Designing an antibody against a cyanobacterial AAA domain protein

The target is an endonuclease GajA/Old nuclease/RecF-like AAA domain-containing protein from Cyanophyceae, possibly a single domain of it. The site is mostly helical, with aromatic side chains among many lysines and acidic residues.

Target sequence: MEKIEIKEFAGIKDITIEVKQINILIGPQASGKSIIAKLLYYFKNFIFEIMDAAEELKSVRDLNKEYQQKFKDYFPPSSWGNRNFSIRYYLNLDSIEISRKKPRLKLKHLT

Starting antibody Fv: VH: QVQLQQSGTELVMPGASVKMSCKASGYTFTDLPFHWVKQRPGQGLEWIGSIHPIFNYVSHNEKFKGKATLTVDESSSTAYMQLSSLTSEDSAVYFCSRLKKITSGPDYWGQGTSVTVSS VL: DIVLTQSPAILSVSPGERVSFSCRASQNVYSSLHWYQQRTNESPRLIIKYAKALQSGIPSRFSGSGSGTDFTLSINSVESEDIADYYCQQGFSSTLTFGGGTKLELK

A model of the two together, with the target as the first chain:
Amino acid sequence: MEKIEIKEFAGIKDITIEVKQINILIGPQASGKSIIAKLLYYFKNFIFEIMDAAEELKSVRDLNKEYQQKFKDYFPPSSWGNRNFSIRYYLNLDSIEISRKKPRLKLKHLT
Amino acid sequence: QVQLQQSGTELVMPGASVKMSCKASGYTFTDLPFHWVKQRPGQGLEWIGSIHPIFNYVSHNEKFKGKATLTVDESSSTAYMQLSSLTSEDSAVYFCSRLKKITSGPDYWGQGTSVTVSS
Amino acid sequence: DIVLTQSPAILSVSPGERVSFSCRASQNVYSSLHWYQQRTNESPRLIIKYAKALQSGIPSRFSGSGSGTDFTLSINSVESEDIADYYCQQGFSSTLTFGGGTKLELK
């Protein structure tokens, strides 16, 4: 099962989307669809890099730190909105959560 | 063993369009991205963009927005790149590349498609 | 865009010598820096991923080091098959970039 939950981020109040429905939402344009697609790309990369961390000679702690900064590159802080937010991505039994509780951005991998 | 097979050499006139293909084989179809890279004769590598097959999510080098259109056919595991409004500056070898996993940077490379734009 | 500056443009060496290639990023790319080899008339191939990890099938004479902005590729004893162009590439940004390349040639 693959889904994404978004709360209070980039103008999105509260939405949960199953990824198999997202092909309907990712039409030829629309900036909101682009935000969701970028989030899915970001989270999938993080999961795959965690799975390969030993082969890539990276600690999970360093990878987490890198991905917190990648989030800011993909989504400039000015685009987040003014509220605390949470975004959670689910892939089977794994989940990744990125959240902001001001002033901290926190990225967690949960099994 | 991932293999990327690219379409053959293209000789085209200025102002025309060309569409090239990159077929991936040797893995279960997944959501791995396809990357496209340009190399002019005697020059270095230049990233054009990438497309994620499942979402059709495209990331472009700004220089190539409007020049290159990236698409994918999931059923055949084939990525396409169309170059429009060709000029002599578009004469190059174009590589496709694909990661075994969703990670940063290309991991596997096709043999390249040579495009020559003649007057 | 993140600029990658490779130096020198050309390295001339004799077989058996140790050689080092430099890549400097215009901003912190953490360990998301990869090295490619391209022999004449061939496609590039990945040799080092994530700054330090040797790609499967690449000879152990190749190694990578660095993090952040300064990265080094090394060959501890150059062989004739190593004559090629070498490129660094960053994958930190959603906009990928390559360095300008360093040509390795025989004296």

Antibody residues are marked VH or VL and numbered sequentially along each chain; unmarked residues belong to the target. All structures and outcomes here are computed predictions, not measurements. Each trial modifies the reference, the best design so far, and is compared with it.

1. VL F92, in CDR-L3, rests against E66, Q69, K70 and D73. What does VL F92Y do? Result: It ranks worse. The complex cannot be modelled reliably, so new contacts are unknown. Possibly the added hydroxyl is hard to accommodate here.

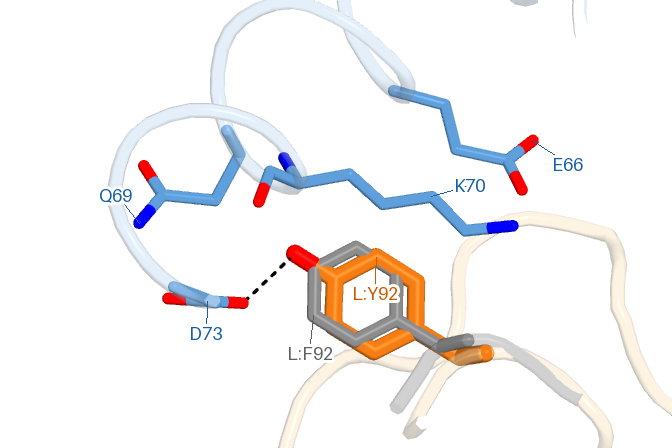
VL F92Y beside E66, Q69, K70 and D73, with the old side chain gray, the new one orange and target residues blue. In every panel, a dashed line is a polar contact in that particular model; a bond that most other predictions lack is treated as absent in the text.

2. VH D31 (CDR-H1) forms a salt bridge with K44 near the like-charged E2, VH H52 (CDR-H2) lies against Y41, and VL S93 (CDR-L3) grazes D73 and Y74. How do VH D31W, VH H52D and VL S93H fare together? Result: They come out far behind in the prediction, with no dependable placement. Losing the salt bridge or putting a carboxylate against Y41 could be responsible.

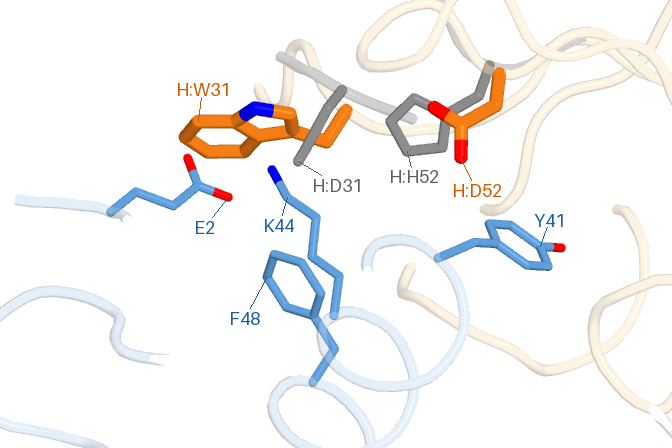
VH D31W and VH H52D overlaid on the reference pose, with E2, Y41, K44 and F48.

3. In CDR-L1, VL Y30 contacts E66 and Q69, and VL S31 brushes K58 and E66. VL S94 (CDR-L3) meets Y74 and makes a backbone hydrogen bond to D73. What follows from VL Y30L, VL S31A and VL S94G? Result: The variant is a much poorer predicted binder, and its contacts are uncertain. Lost ring packing or a looser loop may contribute.

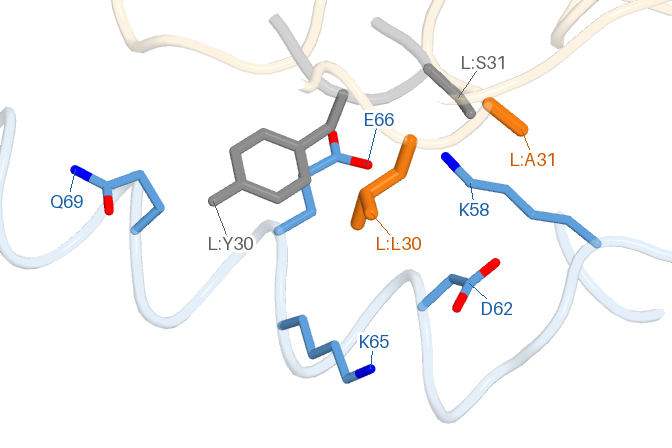
VL Y30L and VL S31A with K58, D62, K65, E66 and Q69.

4. VL S93 only skims D73 and Y74. What is expected of VL S93D? Result: It is predicted to be neutral. The aspartate sits near the like-charged D73, and the antibody shifts, moving VL Y30 from E66 and Q69 to D62 and K65. The rearrangement may offset the repulsion.

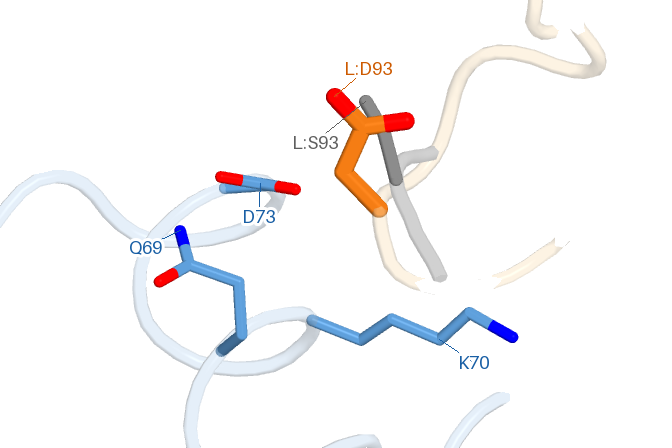
VL S93D with Q69, K70 and D73, the reference overlaid on the new pose.

5. VH Y57 (CDR-H2) leans on A37 and K38, VL Y30 on E66 and Q69, and VL A53 (CDR-L2) on E56. How does the combination VH Y57S, VL Y30K and VL A53G compare? Result: It ranks far worse and yields no trustworthy complex. Removing both rings plausibly costs packing, though no replacement can be singled out.

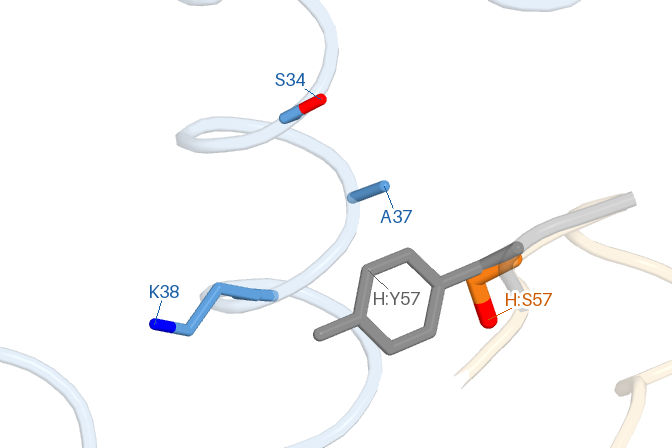
VH Y57S overlaid on the reference pose, with S34, A37 and K38.

6. VH D31 pairs with K44, VH Y57 meets A37 and K38, and VL S31 grazes K58 and E66. What happens with VH D31E, VH Y57F and VL S31K? Result: The design ranks about the same. In a shifted pose, VH E31 has no lasting contact, VH F57 lies against K38, Y41 and Y74, and VL K31 just reaches D62. New ring packing may balance the lost salt bridge.

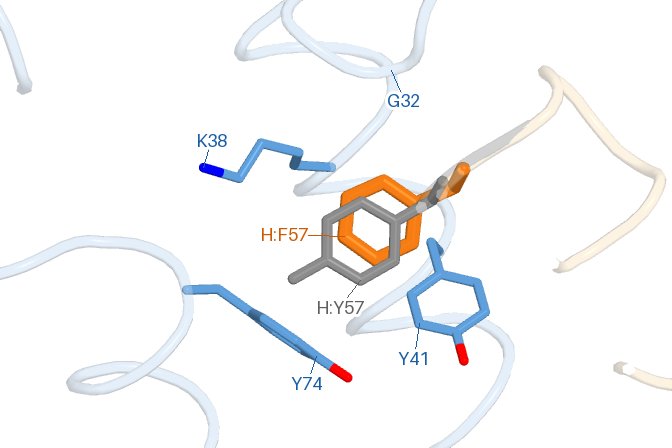
VH Y57F with G32, K38, Y41 and Y74, the reference overlaid on the new pose.

7. VL Y50 (CDR-L2) hydrogen-bonds to E49 and sits against E49, E56 and K58. What does VL Y50L do? Result: The replacement is predicted to be neutral. Leucine holds no consistent contact, while VH F55 gains one with A37. The tyrosine's contacts apparently bring little net benefit in this pose.

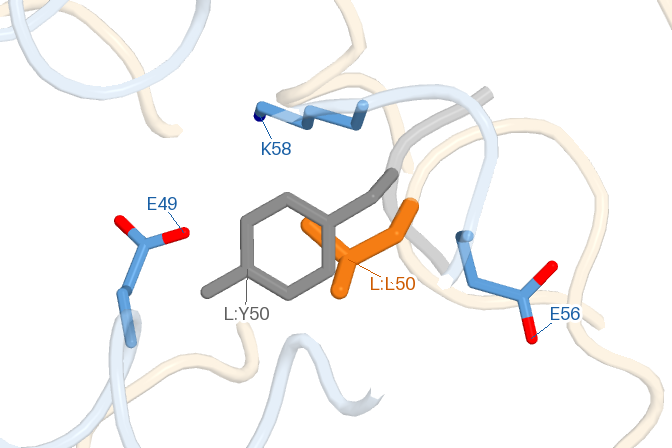
VL Y50L with E49, E56 and K58.

8. VH I102 (CDR-H3) nestles among Y41, K44, N45 and F48; VL Y30 meets E66 and Q69, and VL A53 meets E56. How do VH I102L, VL Y30G and VL A53I fare? Result: They come out about level in the prediction. The antibody moves, leaving VH L102 without a regular partner, VL G30 grazing D62 and VL I53 against E56. New packing of VH F55 on A37 and framework VL K49 on E56 may compensate.

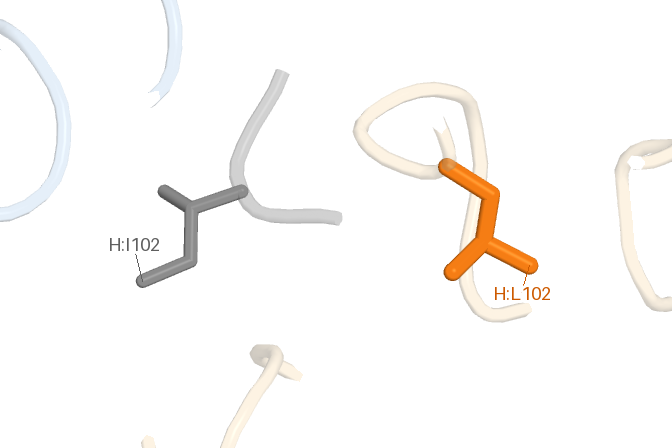
VH I102L, the reference overlaid on the new pose, with no target residue near enough to draw.

9. VL K52 (CDR-L2) makes only glancing contact with L57. What is expected of VL K52F? Result: It is expected to hurt greatly, and the antibody cannot be placed reliably. So faint a contact does not explain this, though positive charge may matter near the acidic E56.

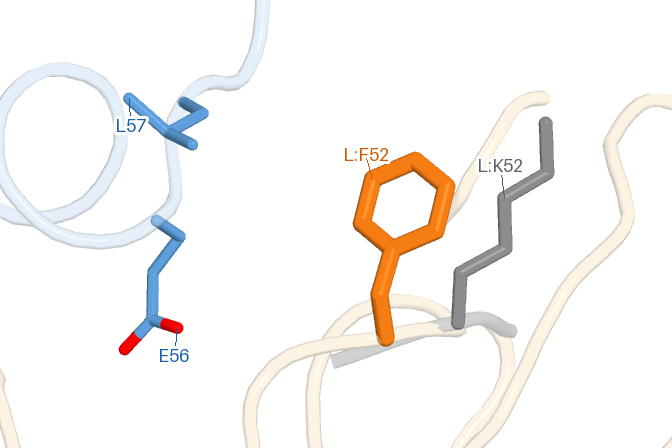
VL K52F with E56 and L57.

10. VL F92 lies along E66, Q69, K70 and D73. How does VL F92D compare? Result: It is a poorer predicted binder, with no settled arrangement on the target. Aspartate probably sacrifices ring packing while bringing negative charge toward E66 and D73.

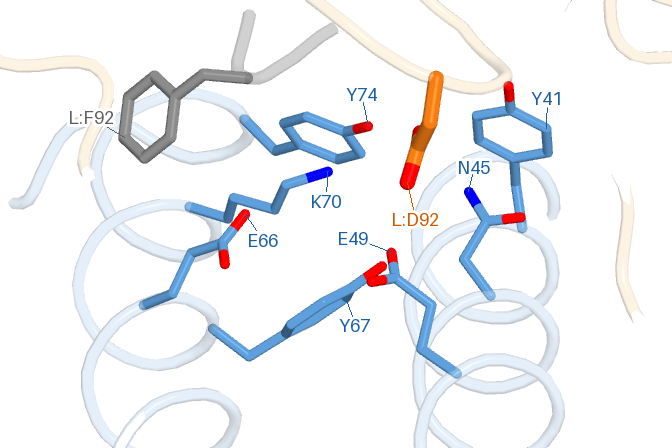
VL F92D overlaid on the reference pose, with target residues including E66, Y67, K70 and Y74.

11. VL Y50 contacts E56 and K58 and hydrogen-bonds to E49. What follows from VL Y50G? Result: It ranks better and replaces the starting design as the reference. Glycine scarcely reaches K58, but VL K49 now packs against E56 and VH F55 against A37. Removing the side chain may let its neighbor approach the target in a way leucine does not.

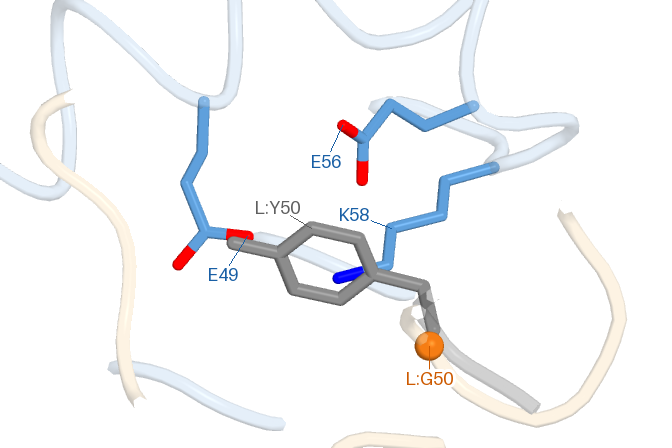
VL Y50G with E49, E56 and K58.

12. In this reference, VL F92 contacts E66, Q69 and K70, with a backbone hydrogen bond to K70. What does VL F92W do? Result: It is predicted to be strongly deleterious. Tryptophan keeps those packing partners and hydrogen-bonds to D73, and VL S31 bonds to K58. However, K70 loses its backbone bonds from this position and VL G91, while VH P33 leaves Y41 and VH Y57 leaves S34. The larger ring seems to disturb the surrounding fit.

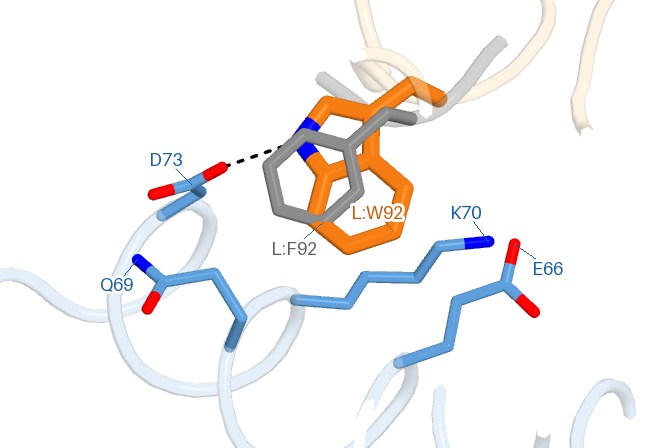
VL F92W with E66, Q69, K70 and D73.

13. VH Y57 now rests on S34, A37 and K38. How does VH Y57D fare? Result: It comes out far behind in the prediction. The pose changes, aspartate retains only S34, and VL K49 loses its packing on E56. No salt bridge to K38 appears, suggesting that a ring along this lysine serves better than a short acid.

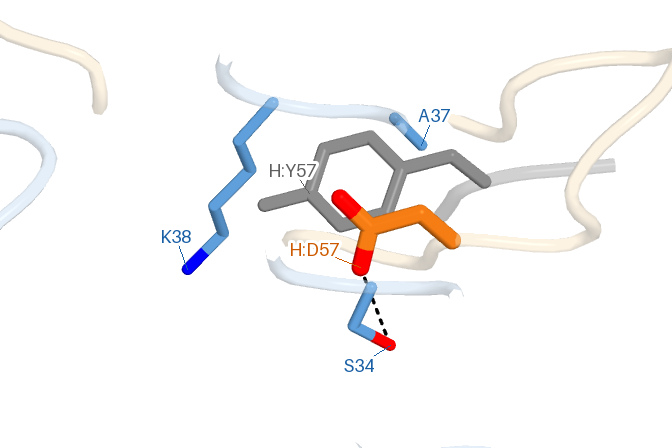
VH Y57D with S34, A37 and K38.

14. VH I102 contacts F48 in the current reference. What happens with VH I102R? Result: The variant ranks far worse, and no reliable complex emerges. A long, charged side chain probably suits this aromatic patch poorly.

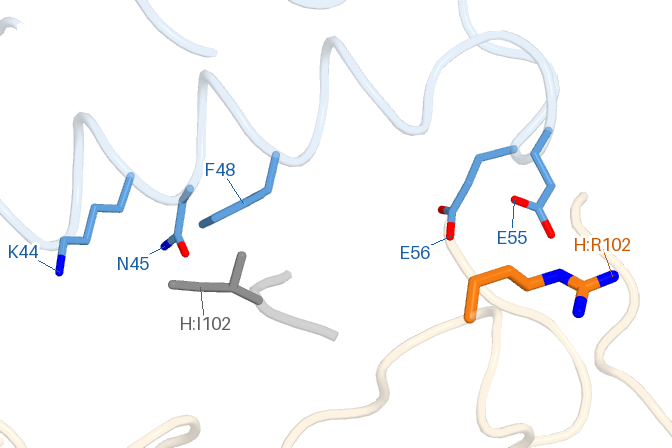
VH I102R overlaid on the reference pose, with K44, N45, F48, E55 and E56.

15. VH K101 (CDR-H3) forms salt bridges with D52 and E55, VL G50 brushes K58, and VL S93 hydrogen-bonds to D73. What is expected of VH K101R, VL G50Y and VL S93R? Result: Together they are expected to help, and all enter the reference. VH R101 lies along F48 and E49 and pairs with D52. VL Y50 regains its bond to E49 and its packing on E56 and K58. VL R93 contacts Q69, forms a salt bridge with D73 and makes a backbone bond to K70. The pose shifts, bringing VH I102 to Y41, Y67 and K70 while breaking the bridge from VH D31 to K44. Arginine's reach and charge plausibly suit these acidic patches, but the credit cannot be divided.

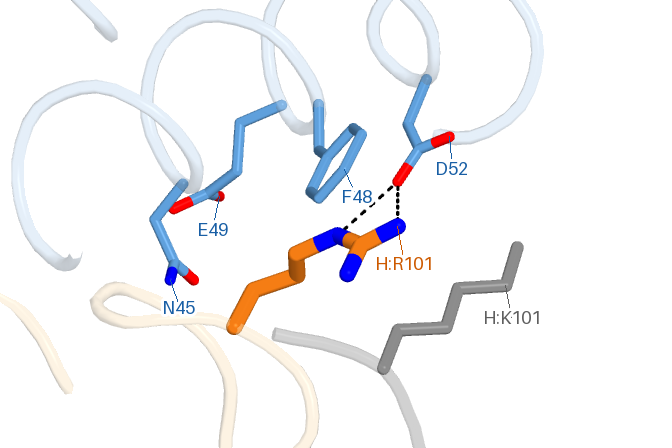
VH K101R with N45, F48, E49 and D52, the earlier design overlaid on the new pose.

16. VH P106 (CDR-H3) has no persistent contact with the target. What does VH P106L do? Result: It is predicted to be beneficial and is kept. Leucine also lacks a regular partner, and VH R101 loses its salt bridge to D52. The contacts do not explain the gain; removing proline may let the loop adjust.

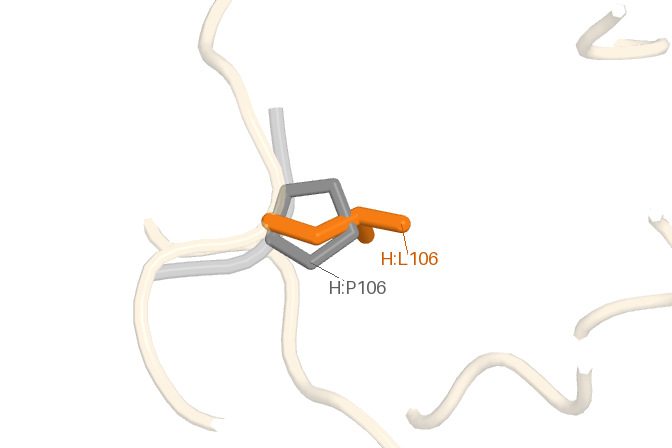
VH P106L, with no target residue near enough to draw.

The best design overall comes from trial 16. It carries VH K101R, VH P106L and VL S93R, with VL Y50 restored. It ranks far better than the start, and its interface is modelled with confidence.

Final design: VH: QVQLQQSGTELVMPGASVKMSCKASGYTFTDLPFHWVKQRPGQGLEWIGSIHPIFNYVSHNEKFKGKATLTVDESSSTAYMQLSSLTSEDSAVYFCSRLKRITSGLDYWGQGTSVTVSS VL: DIVLTQSPAILSVSPGERVSFSCRASQNVYSSLHWYQQRTNESPRLIIKYAKALQSGIPSRFSGSGSGTDFTLSINSVESEDIADYYCQQGFRSTLTFGGGTKLELK

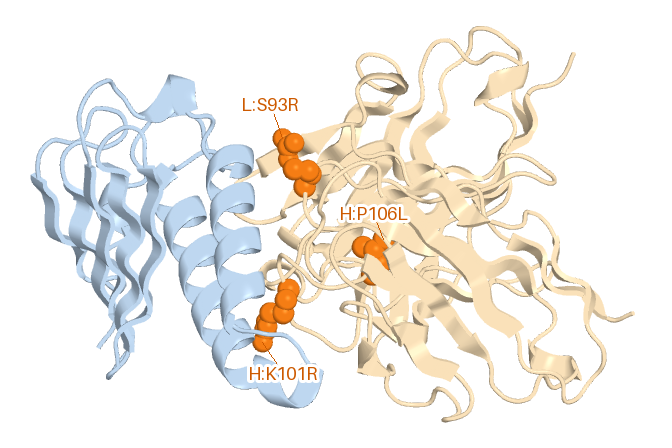
The final complex, with the target pale blue, the antibody pale orange, and VH K101R, VH P106L and VL S93R as orange spheres.

The predictions favor aromatic and aliphatic side chains against the target's tyrosine-rich patch. VH I102 sits among Y41, N45, Y67, K70 and Y74, VH H52 and VH F55 cover Y41, and VH Y57 lies along K38 and Y74. At VL 92, beside E66 and Q69, phenylalanine is preferred to tyrosine, tryptophan and aspartate.

Toward the target's acids, they favor positive charge and hydrogen bonding. VL R93 pairs with D73 and VL K49 with E56, while VH R101 lies along F48 and E49, although the arginines are only tested together. VH T103 bonds to E49, and VL S31 and VL S32 to E66. VL 50 accepts several side chains, and VH 106 favors leucine over proline.

The single replacements the predictions most discourage are aspartate at VH 57, arginine at VH 102, phenylalanine at VL 52 and tryptophan at VL 92.